# Changing a minibinder against a DNA repair methyltransferase

The binder covers a surface of helices and loops on methylated-DNA--protein-cysteine methyltransferase from Microbacteriaceae. This surface includes a helix rich in glycine and alanine, nearby loops and the N-terminal segment.

Target: MTTPDSALDPALDSAIDPVALRRLESPIGRIEVVGDGTAIISLAIEHEGALPHDELDERPDEVTSRAVAQLEEYFAGHRHDFDLPVALPGTVFQQAVWEQLVELEWGEVISYGELGHATGRASAGRAVGGAVGANPIPIIVPCHRVLASDGRITGYSAGEGIATKSWLLAHEGVAHKLPRPAA

Starting binder, 94 residues: SEELEDKLYEEFKKKFGKVLIKELGEENLENFFFFLLGEIMEDEDVRQDFLDIVNDPGDPKNRKKFKRFMARLLIMFRGHPPSEEILEELEENL

A model of the two together, with the target as the first chain:
């Protein structure tokens, strides 16, 4: 390995060294929550046995400890909403999409088309799909509550993908259809 | 326009689709492409990196930049870093 500069390290370095880092067990695998000292900035769901910062010790703070407690309550079925400070860095469009997602409640769903209308981009449904997929704080910002207009899951970028999204929707009592089989 | 986007997606899928499907699953490829396109259109730094890469893709500095570019976008989209093997396969298709 050559001596990296900062522009090279992000390709091999998932760690911006977290200010705060907590992990929890869940029915959908381990979950990692990262905070910047004042807000939650990311949530990752275990994928193929790994979390992005598995080599680091936990670094608890008040905000990430609240997030873990609330996530435990959510998975136990006792919490339907989150009361946590979040930071959602992204493009203006992404932020508009994610702000609409934050308003979705337990048991509520929205289609990609409806989300496009809500963000003022009614003809940009594919761009909406891209923004939904890039949500840095899944579960807390409920991108799993976005379905195609026919109630179908079309994708999920977190955890084990479609299986994870289906589990979350079933946990919330939301009817949904799986993607069409690949040809 | 949607017609241009379809052509760009077809070229993207032809070049990188096999590799990215391994990383993302087939169901996430289109969303990743439109996420990438949105980043290029709306973020000047992402756009500049993209332009540097496409203007001279044979330059070793730009091939390294490409791997870093794709790693960052995959981390942003999915929350997990890709393996070096995935990045090398992507580079081979540049």
């Amino acid at each position: 390995m050559t001596t990296p500069d900062s522009a090279l390290d992000p390709a091999l370095d998932s760690a911006i060294d977290p200010v705060a880092l907590r992990r929890l067990e869940s029915p959908i695998g381990r979950i990692e929550v990262v905070g910047d000292g004042t807000a939650i900035i990311s949530l990752a769901i275990e994928h193929e046995g790994a979390l992005p910062h598995d080599e680091l010790d936990e670094r608890p703070d008040e905000v990430t400890s609240r997030a873990v407690a609330q996530l435990e309550e959510y998975f136990a079925g006792h919490r339907h909403d989150f009361d946590l400070p979040v930071a959602l860095p992204g493009t203006v469009f992404q932020q508009a999409v994610w702000e609409q997602l934050v308003e979705l409640e337990w048991g509520e769903v929205i289609s990609y088309g409806e989300l496009g209308h809500a963000t003022g981009r009614a003809s940009a449904g594919r761009a909406v799909g891209g923004a939904v997929g890039a949500n840095p704080i899944p579960i807390i910002v409920p991108c799993h509550r976005v379905l195609a207009s026919d109630g179908r899951i079309t994708g999920y970028s977190a955890g084990e993908g479609i299986a994870t999204k289906s589990w979350l929707l079933a946990h919330e009592g939301v009817a949904h259809k799986l993607p069409r089989p690949a040809a | 326009s949607e017609e241009l986007e379809d052509k760009l997606y077809e070229e993207f899928k032809k070049k990188f689709g096999k590799v990215l499907i391994k990383e993302l699953g087939e169901e996430n490829l289109e969303n990743f492409f439109f996420f990438l396109l949105g980043e290029i259109m709306e973020d000047e730094d992402v756009r500049q990196d993209f332009l540097d890469i496409v203007n001279d893709p044979g330059d070793p500095k730009n091939r390294k930049k490409f791997k870093r570019f794709m790693a960052r976008l995959l981390i942003m989209f999915r929350g997990h870093p890709p393996s070096e093997e995935i990045l090398e396969e992507l580079e081979e298709n540049l």

All structures and binding effects here come from computation rather than measurement. Each trial alters the working design, the best so far, and is compared with it.

## Trial 1: F77S

What does F77S do to target engagement?

Prediction: Probably much weaker engagement. In binder helix 4, F77 rests against target G133, A134 and S157. Serine leaves no reliable binding pose, suggesting that these small residues need a large partner to cover them.

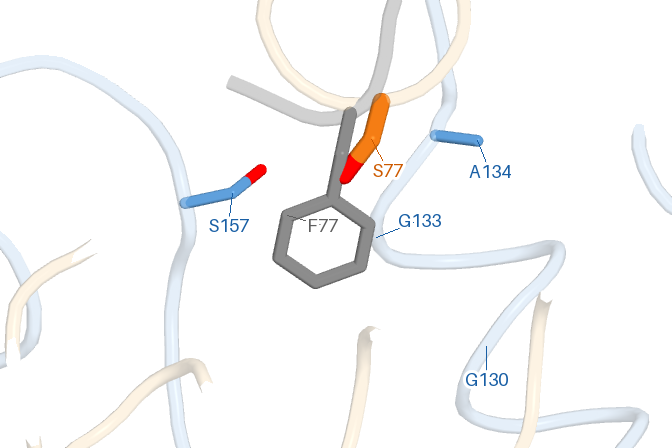
F77S near target G133, A134 and S157, with the old side chain gray, the new orange and target residues blue. The close-ups each come from a single predicted structure, whose polar contacts are dashed; the text goes by what most predictions agree on, which may be fewer bonds.

## Trial 2: E27N

Which way does E27N shift affinity?

Prediction: Downward; affinity likely drops sharply. E27, in binder helix 2, lies against target G155 and I162. Asparagine keeps only I162, so lost reach or charge may be responsible.

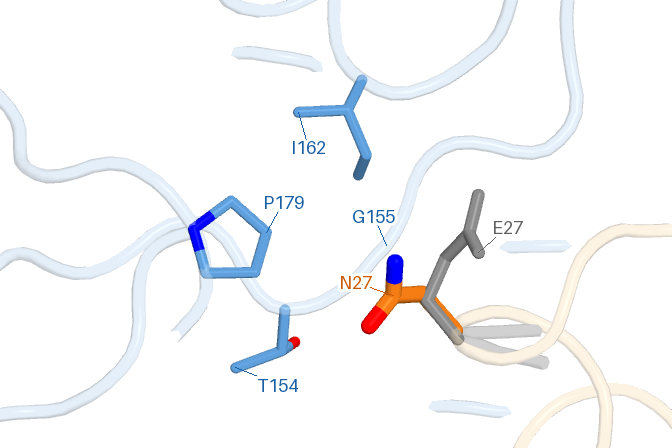
E27N near target G155 and I162.

## Trial 3: R72N

How does the R72N variant compare with the working design?

Prediction: It binds more weakly. R72, in binder helix 4, has no steady target contact, while asparagine grazes target A7 and the binder shifts. These contacts leave the loss unexplained.

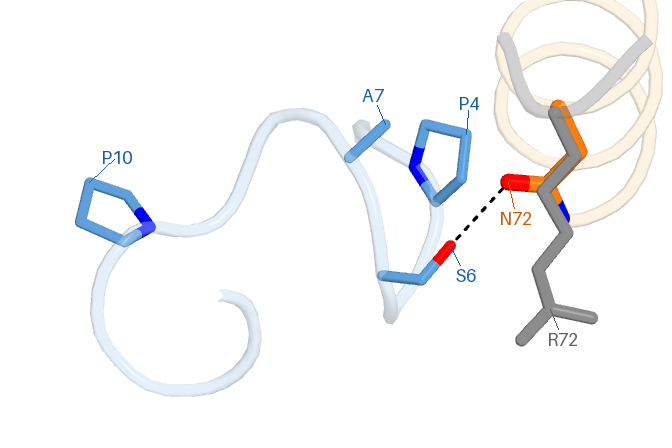
R72N near target S6, A7 and P10.

## Trial 4: N28E+E39A+K64E

Does N28E+E39A+K64E make this a weaker binder?

Prediction: Yes, much weaker. Binder N28 hydrogen-bonds to the target's Y156 backbone and E39 to its Q94, while K64 meets its L8. The variant has no dependable placement, and no single change can be blamed.

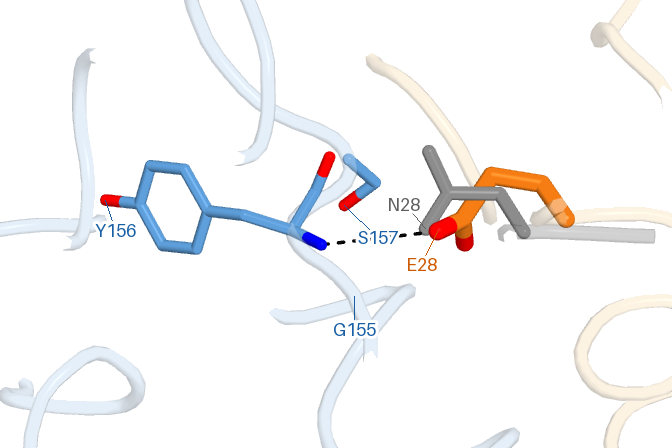
N28E near target G155, Y156 and S157.

## Trial 5: E27Q+F77W+R78M

Does E27Q+F77W+R78M make the binder stickier?

Prediction: No, less sticky. Tryptophan keeps F77's partners and adds target G130, but methionine loses R78's hydrogen bond to target H47, and Q27 only skims the surface. The binder moves, and its H80 leaves target L51. These losses may outweigh the larger ring's coverage.

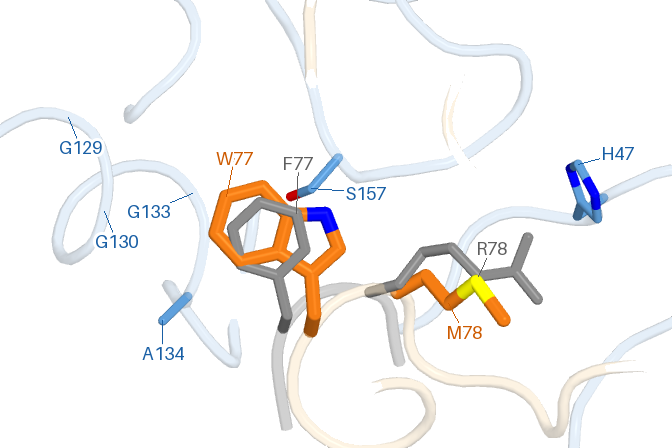
F77W+R78M near target H47, G130 and S157.

## Trial 6: Y9F+D45E

Would Y9F+D45E be a step backward?

Prediction: No, a step forward. Neither position, in binder helices 1 and 3, touches the target steadily before or after, so contacts do not explain the gain. Both changes enter the working design.

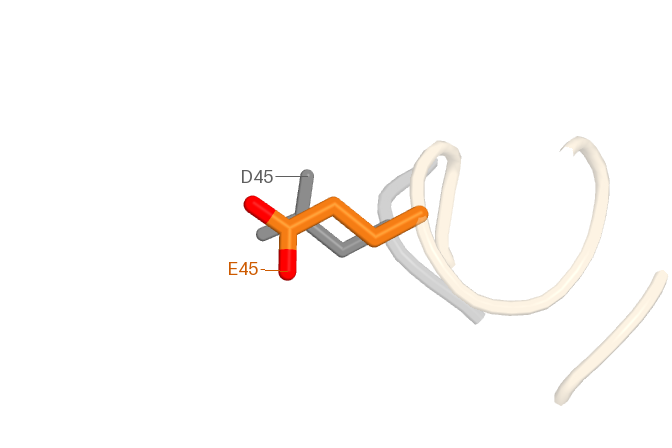
D45E, with no target residue close enough to draw.

## Trial 7: F34A

What does F34A mean for target engagement?

Prediction: Probably far weaker engagement. F34, in binder helix 2, leans on target R126, and alanine yields no convincing pose. Aromatic rings pair well with arginine's flat, charged end, a role a methyl group probably cannot fill.

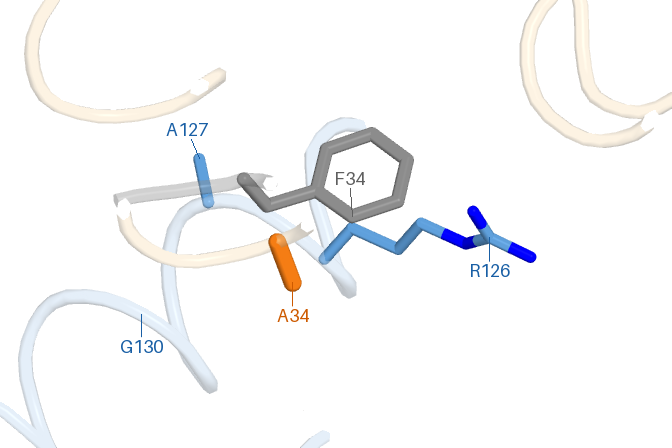
F34A near target R126, A127 and G130.

## Trial 8: E23I

In which direction does E23I move affinity?

Prediction: Upward; affinity likely rises. Neither side chain makes steady target contact from this site in binder helix 1, so the benefit may be indirect. E23I is carried forward.

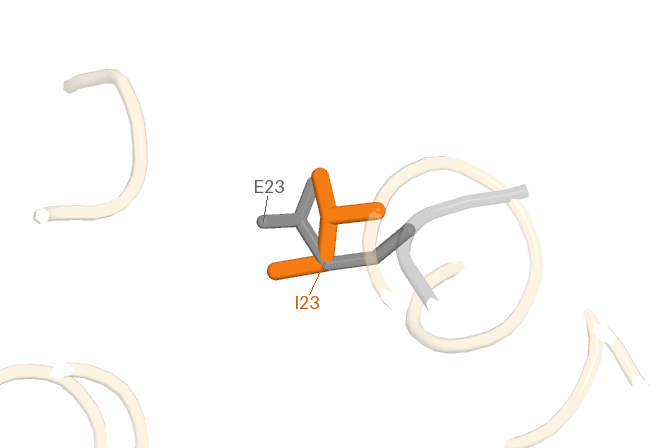
E23I, with no target residue close enough to draw.

## Trial 9: E5N+F35Y+F77Y

How does E5N+F35Y+F77Y bind relative to the working design?

Prediction: Much more weakly, with no reliable pose. Beforehand, binder E5 forms a salt bridge with target R126, and F35 and F77 cover target G130, G133 and A134. Burying tyrosine hydroxyls there may be costly, though the lost charge could also matter.

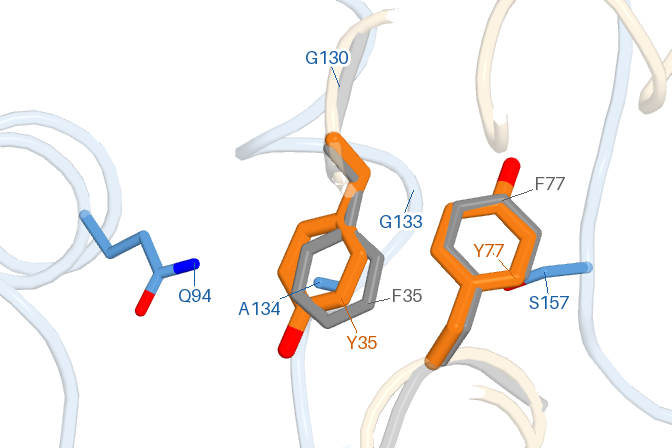
F35Y+F77Y, overlaid on the earlier pose, near target G130, G133 and A134.

## Trial 10: D6W+E39N+E42V

Does D6W+E39N+E42V weaken binding?

Prediction: Yes, greatly. Binder D6 pairs with target R126, while E39 and E42 hydrogen-bond to target Q94 and T91. The variant cannot be placed confidently, perhaps because it disturbs several polar links together.

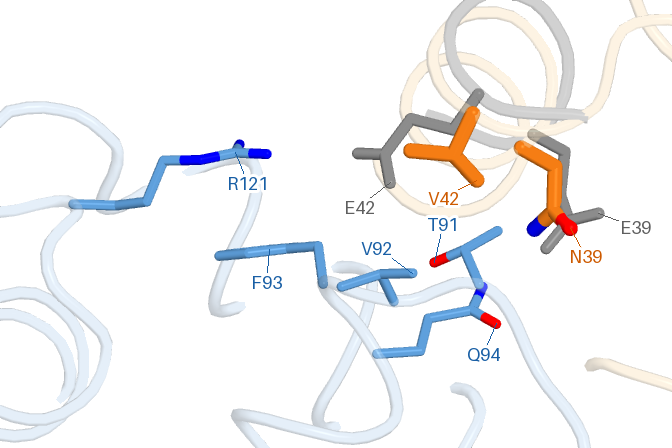
E39N+E42V, overlaid on the earlier pose, near target T91 and Q94.

## Trial 11: D6T+R72K

Is the binder stickier with D6T+R72K?

Prediction: No, far less sticky. In binder helix 1, D6's salt bridge with target R126 becomes a hydrogen bond, and E2 gains a backbone hydrogen bond to that arginine. Binder position 72 brushes target A11 either way. Lost charge is a plausible cause, though not isolated.

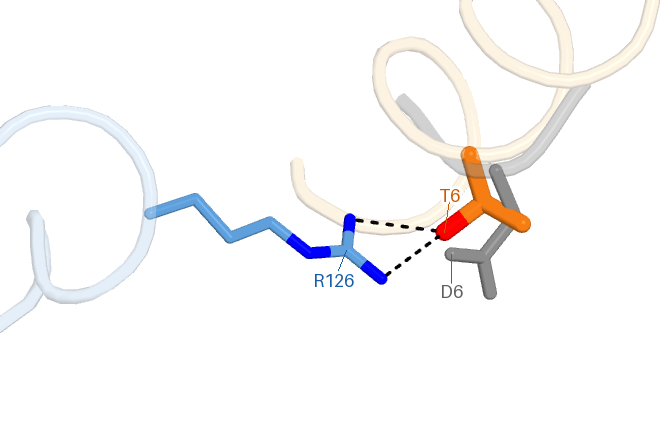
D6T near target R126.

## Trial 12: N28S+F34Y

Would N28S+F34Y set the binder back?

Prediction: Yes, binding worsens greatly, and no trustworthy pose emerges. Serine may be too short for N28's bond to the target's Y156 backbone, or tyrosine may fit poorly where F34 meets target R126.

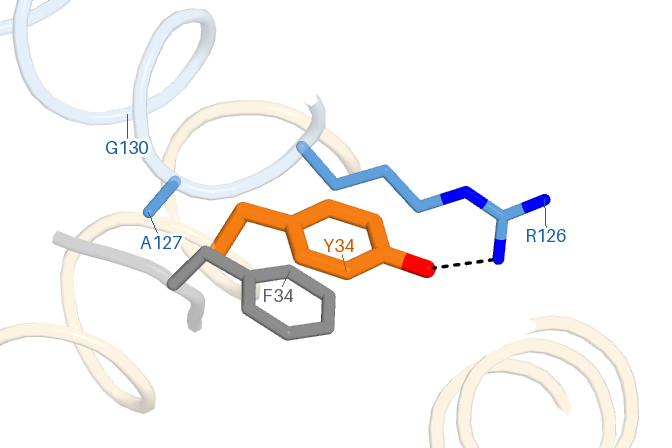
F34Y near target R126, A127 and G130.

## Trial 13: E42S+R68V

How does E42S+R68V affect target engagement?

Prediction: Probably much weaker engagement. Serine, in binder helix 2, still touches target T91 but loses E42's hydrogen bond to it. Valine settles against target A7 and P10, whereas R68 only skims that segment, yet this apparently does not compensate.

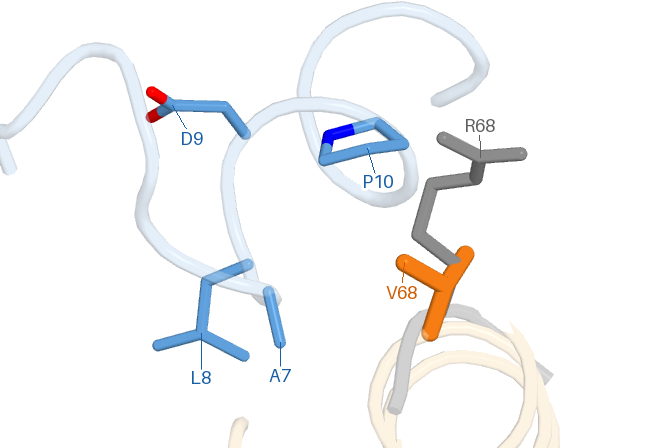
R68V near target A7 and P10.

## Trial 14: E27L+E39D+R68E

Which way does E27L+E39D+R68E push affinity?

Prediction: Downward; affinity likely drops steeply, and the pose becomes uncertain. Beforehand, binder E27 meets target G155 and I162, E39 bonds to target Q94, and R68 grazes target D9. Glutamate might repel D9, but the changes cannot be separated.

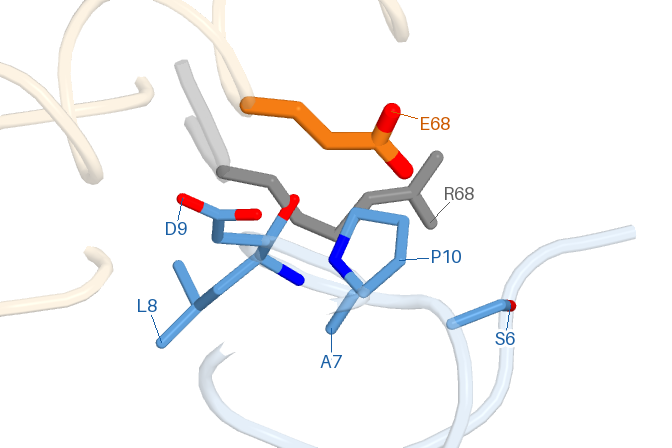
R68E near target L8, D9 and P10.

## Trial 15: F35Y+F77E

How does F35Y+F77E bind compared with the working design?

Prediction: Far more weakly, without a dependable pose. Both phenylalanines lie on the target's glycine and alanine patch around A134, which probably offers little to a buried hydroxyl or charge.

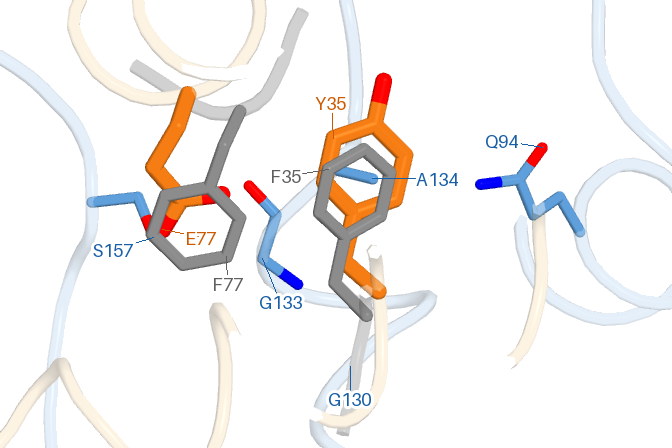
F35Y+F77E near target G130, G133 and A134.

## Trial 16: E39M+I75Q+N93A

Does E39M+I75Q+N93A make this a weaker binder?

Prediction: No, a stronger one. Methionine, in binder helix 2, trades E39's hydrogen bond to target Q94 for nonpolar contact with target A7 and L8. In helix 4, where I75 has no steady partner, glutamine hydrogen-bonds to the backbone of target L12 and S14. Binder position 93 stays off the interface.

The binder shifts, its D43 gaining hydrogen bonds to target S6 and A7 while its E42 loses the bond to target T91. A better hold on the N-terminal segment may explain the gain, though no change earns sole credit. All three are kept.

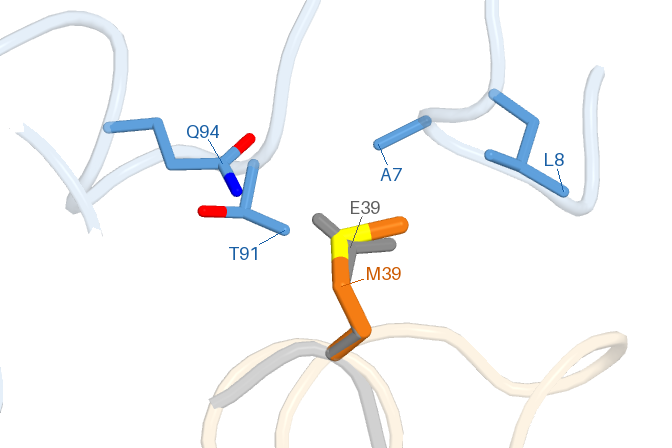
E39M near target A7, L8 and Q94.

## Trial 17: N31E+M39Q

Does N31E+M39Q make the binder stickier?

Prediction: No, much less sticky, with no reliable placement. Binder N31 sits against target G129, and M39 against target A7 and L8. A charge beside glycine or an amide beside leucine could each fit badly.

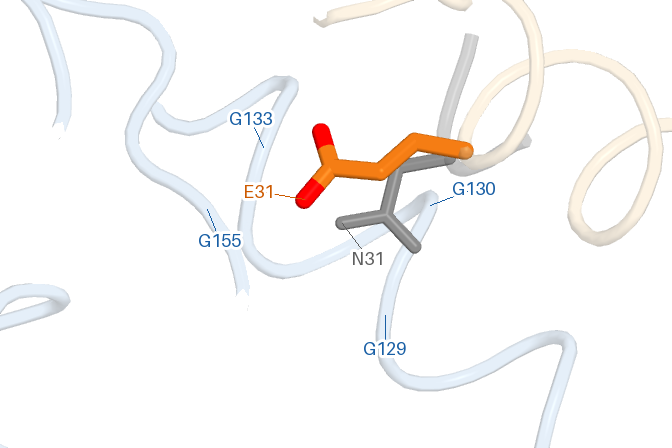
N31E near target G129 and G130.

## Trial 18: D6Q+E42H

Would D6Q+E42H be a step backward?

Prediction: Yes, binding worsens sharply. Glutamine turns D6's salt bridge with target R126 into a hydrogen bond. Histidine still touches target T91 but lacks the bond E42 now makes to the target's F93 backbone. Binder E5 also loses its bridge to R126, and M39 and M76 lose target A7 and L8 respectively, suggesting a wider loosening.

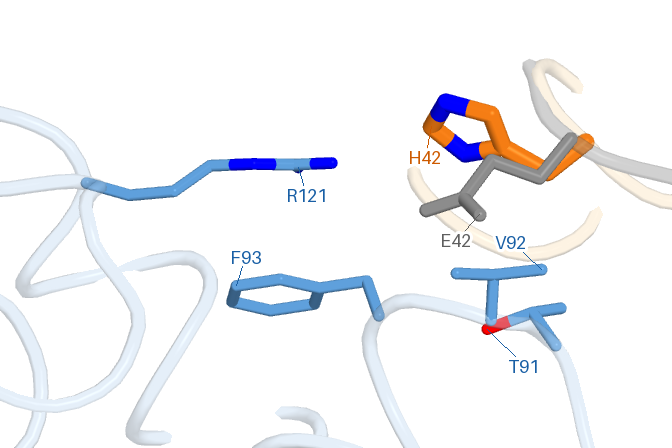
E42H near target T91 and F93.

## What does this target want from a binder?

The best design carries Y9F+E23I+E39M+D45E+I75Q+N93A. It is predicted to bind far better than the start, with a confidently modelled interface.

Final binder: SEELEDKLFEEFKKKFGKVLIKILGEENLENFFFFLLGMIMEDEEVRQDFLDIVNDPGDPKNRKKFKRFMARLLQMFRGHPPSEEILEELEEAL

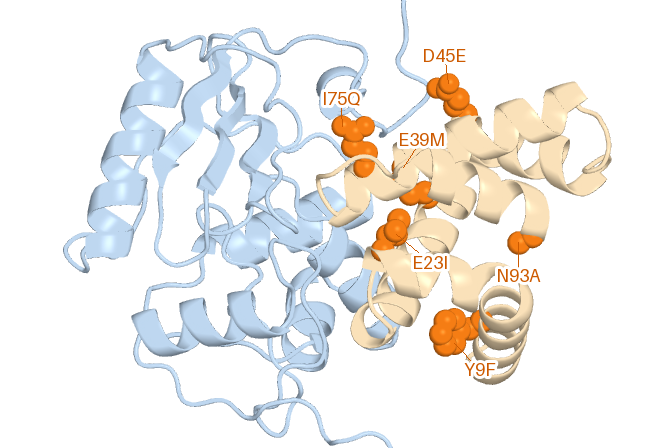
The final complex, with the target pale blue, the binder pale orange and side chains that differ from the start as orange spheres.

The predictions favor phenylalanines at binder positions 35 and 77, covering the target's G130, G133 and A134 patch, and at 34, against target R126. Acidic binder residues E5, D6 and E30 surround that arginine. Nearby, binder E27 meets target G155 and I162, N31 meets target G129, and N28 and E42 hydrogen-bond to the target backbone. Along the target's N-terminal segment, the favored combination is nonpolar M39 with hydrogen-bonding Q75 and D43.

The predictions argue against shrinking binder F34 or F77, or placing asparagine at 27 or 72. With less certainty, since the changes come in groups, they also disfavor neutralizing D6, replacing N28 or E42, and putting hydroxyls or charges against the target's glycine-rich helix.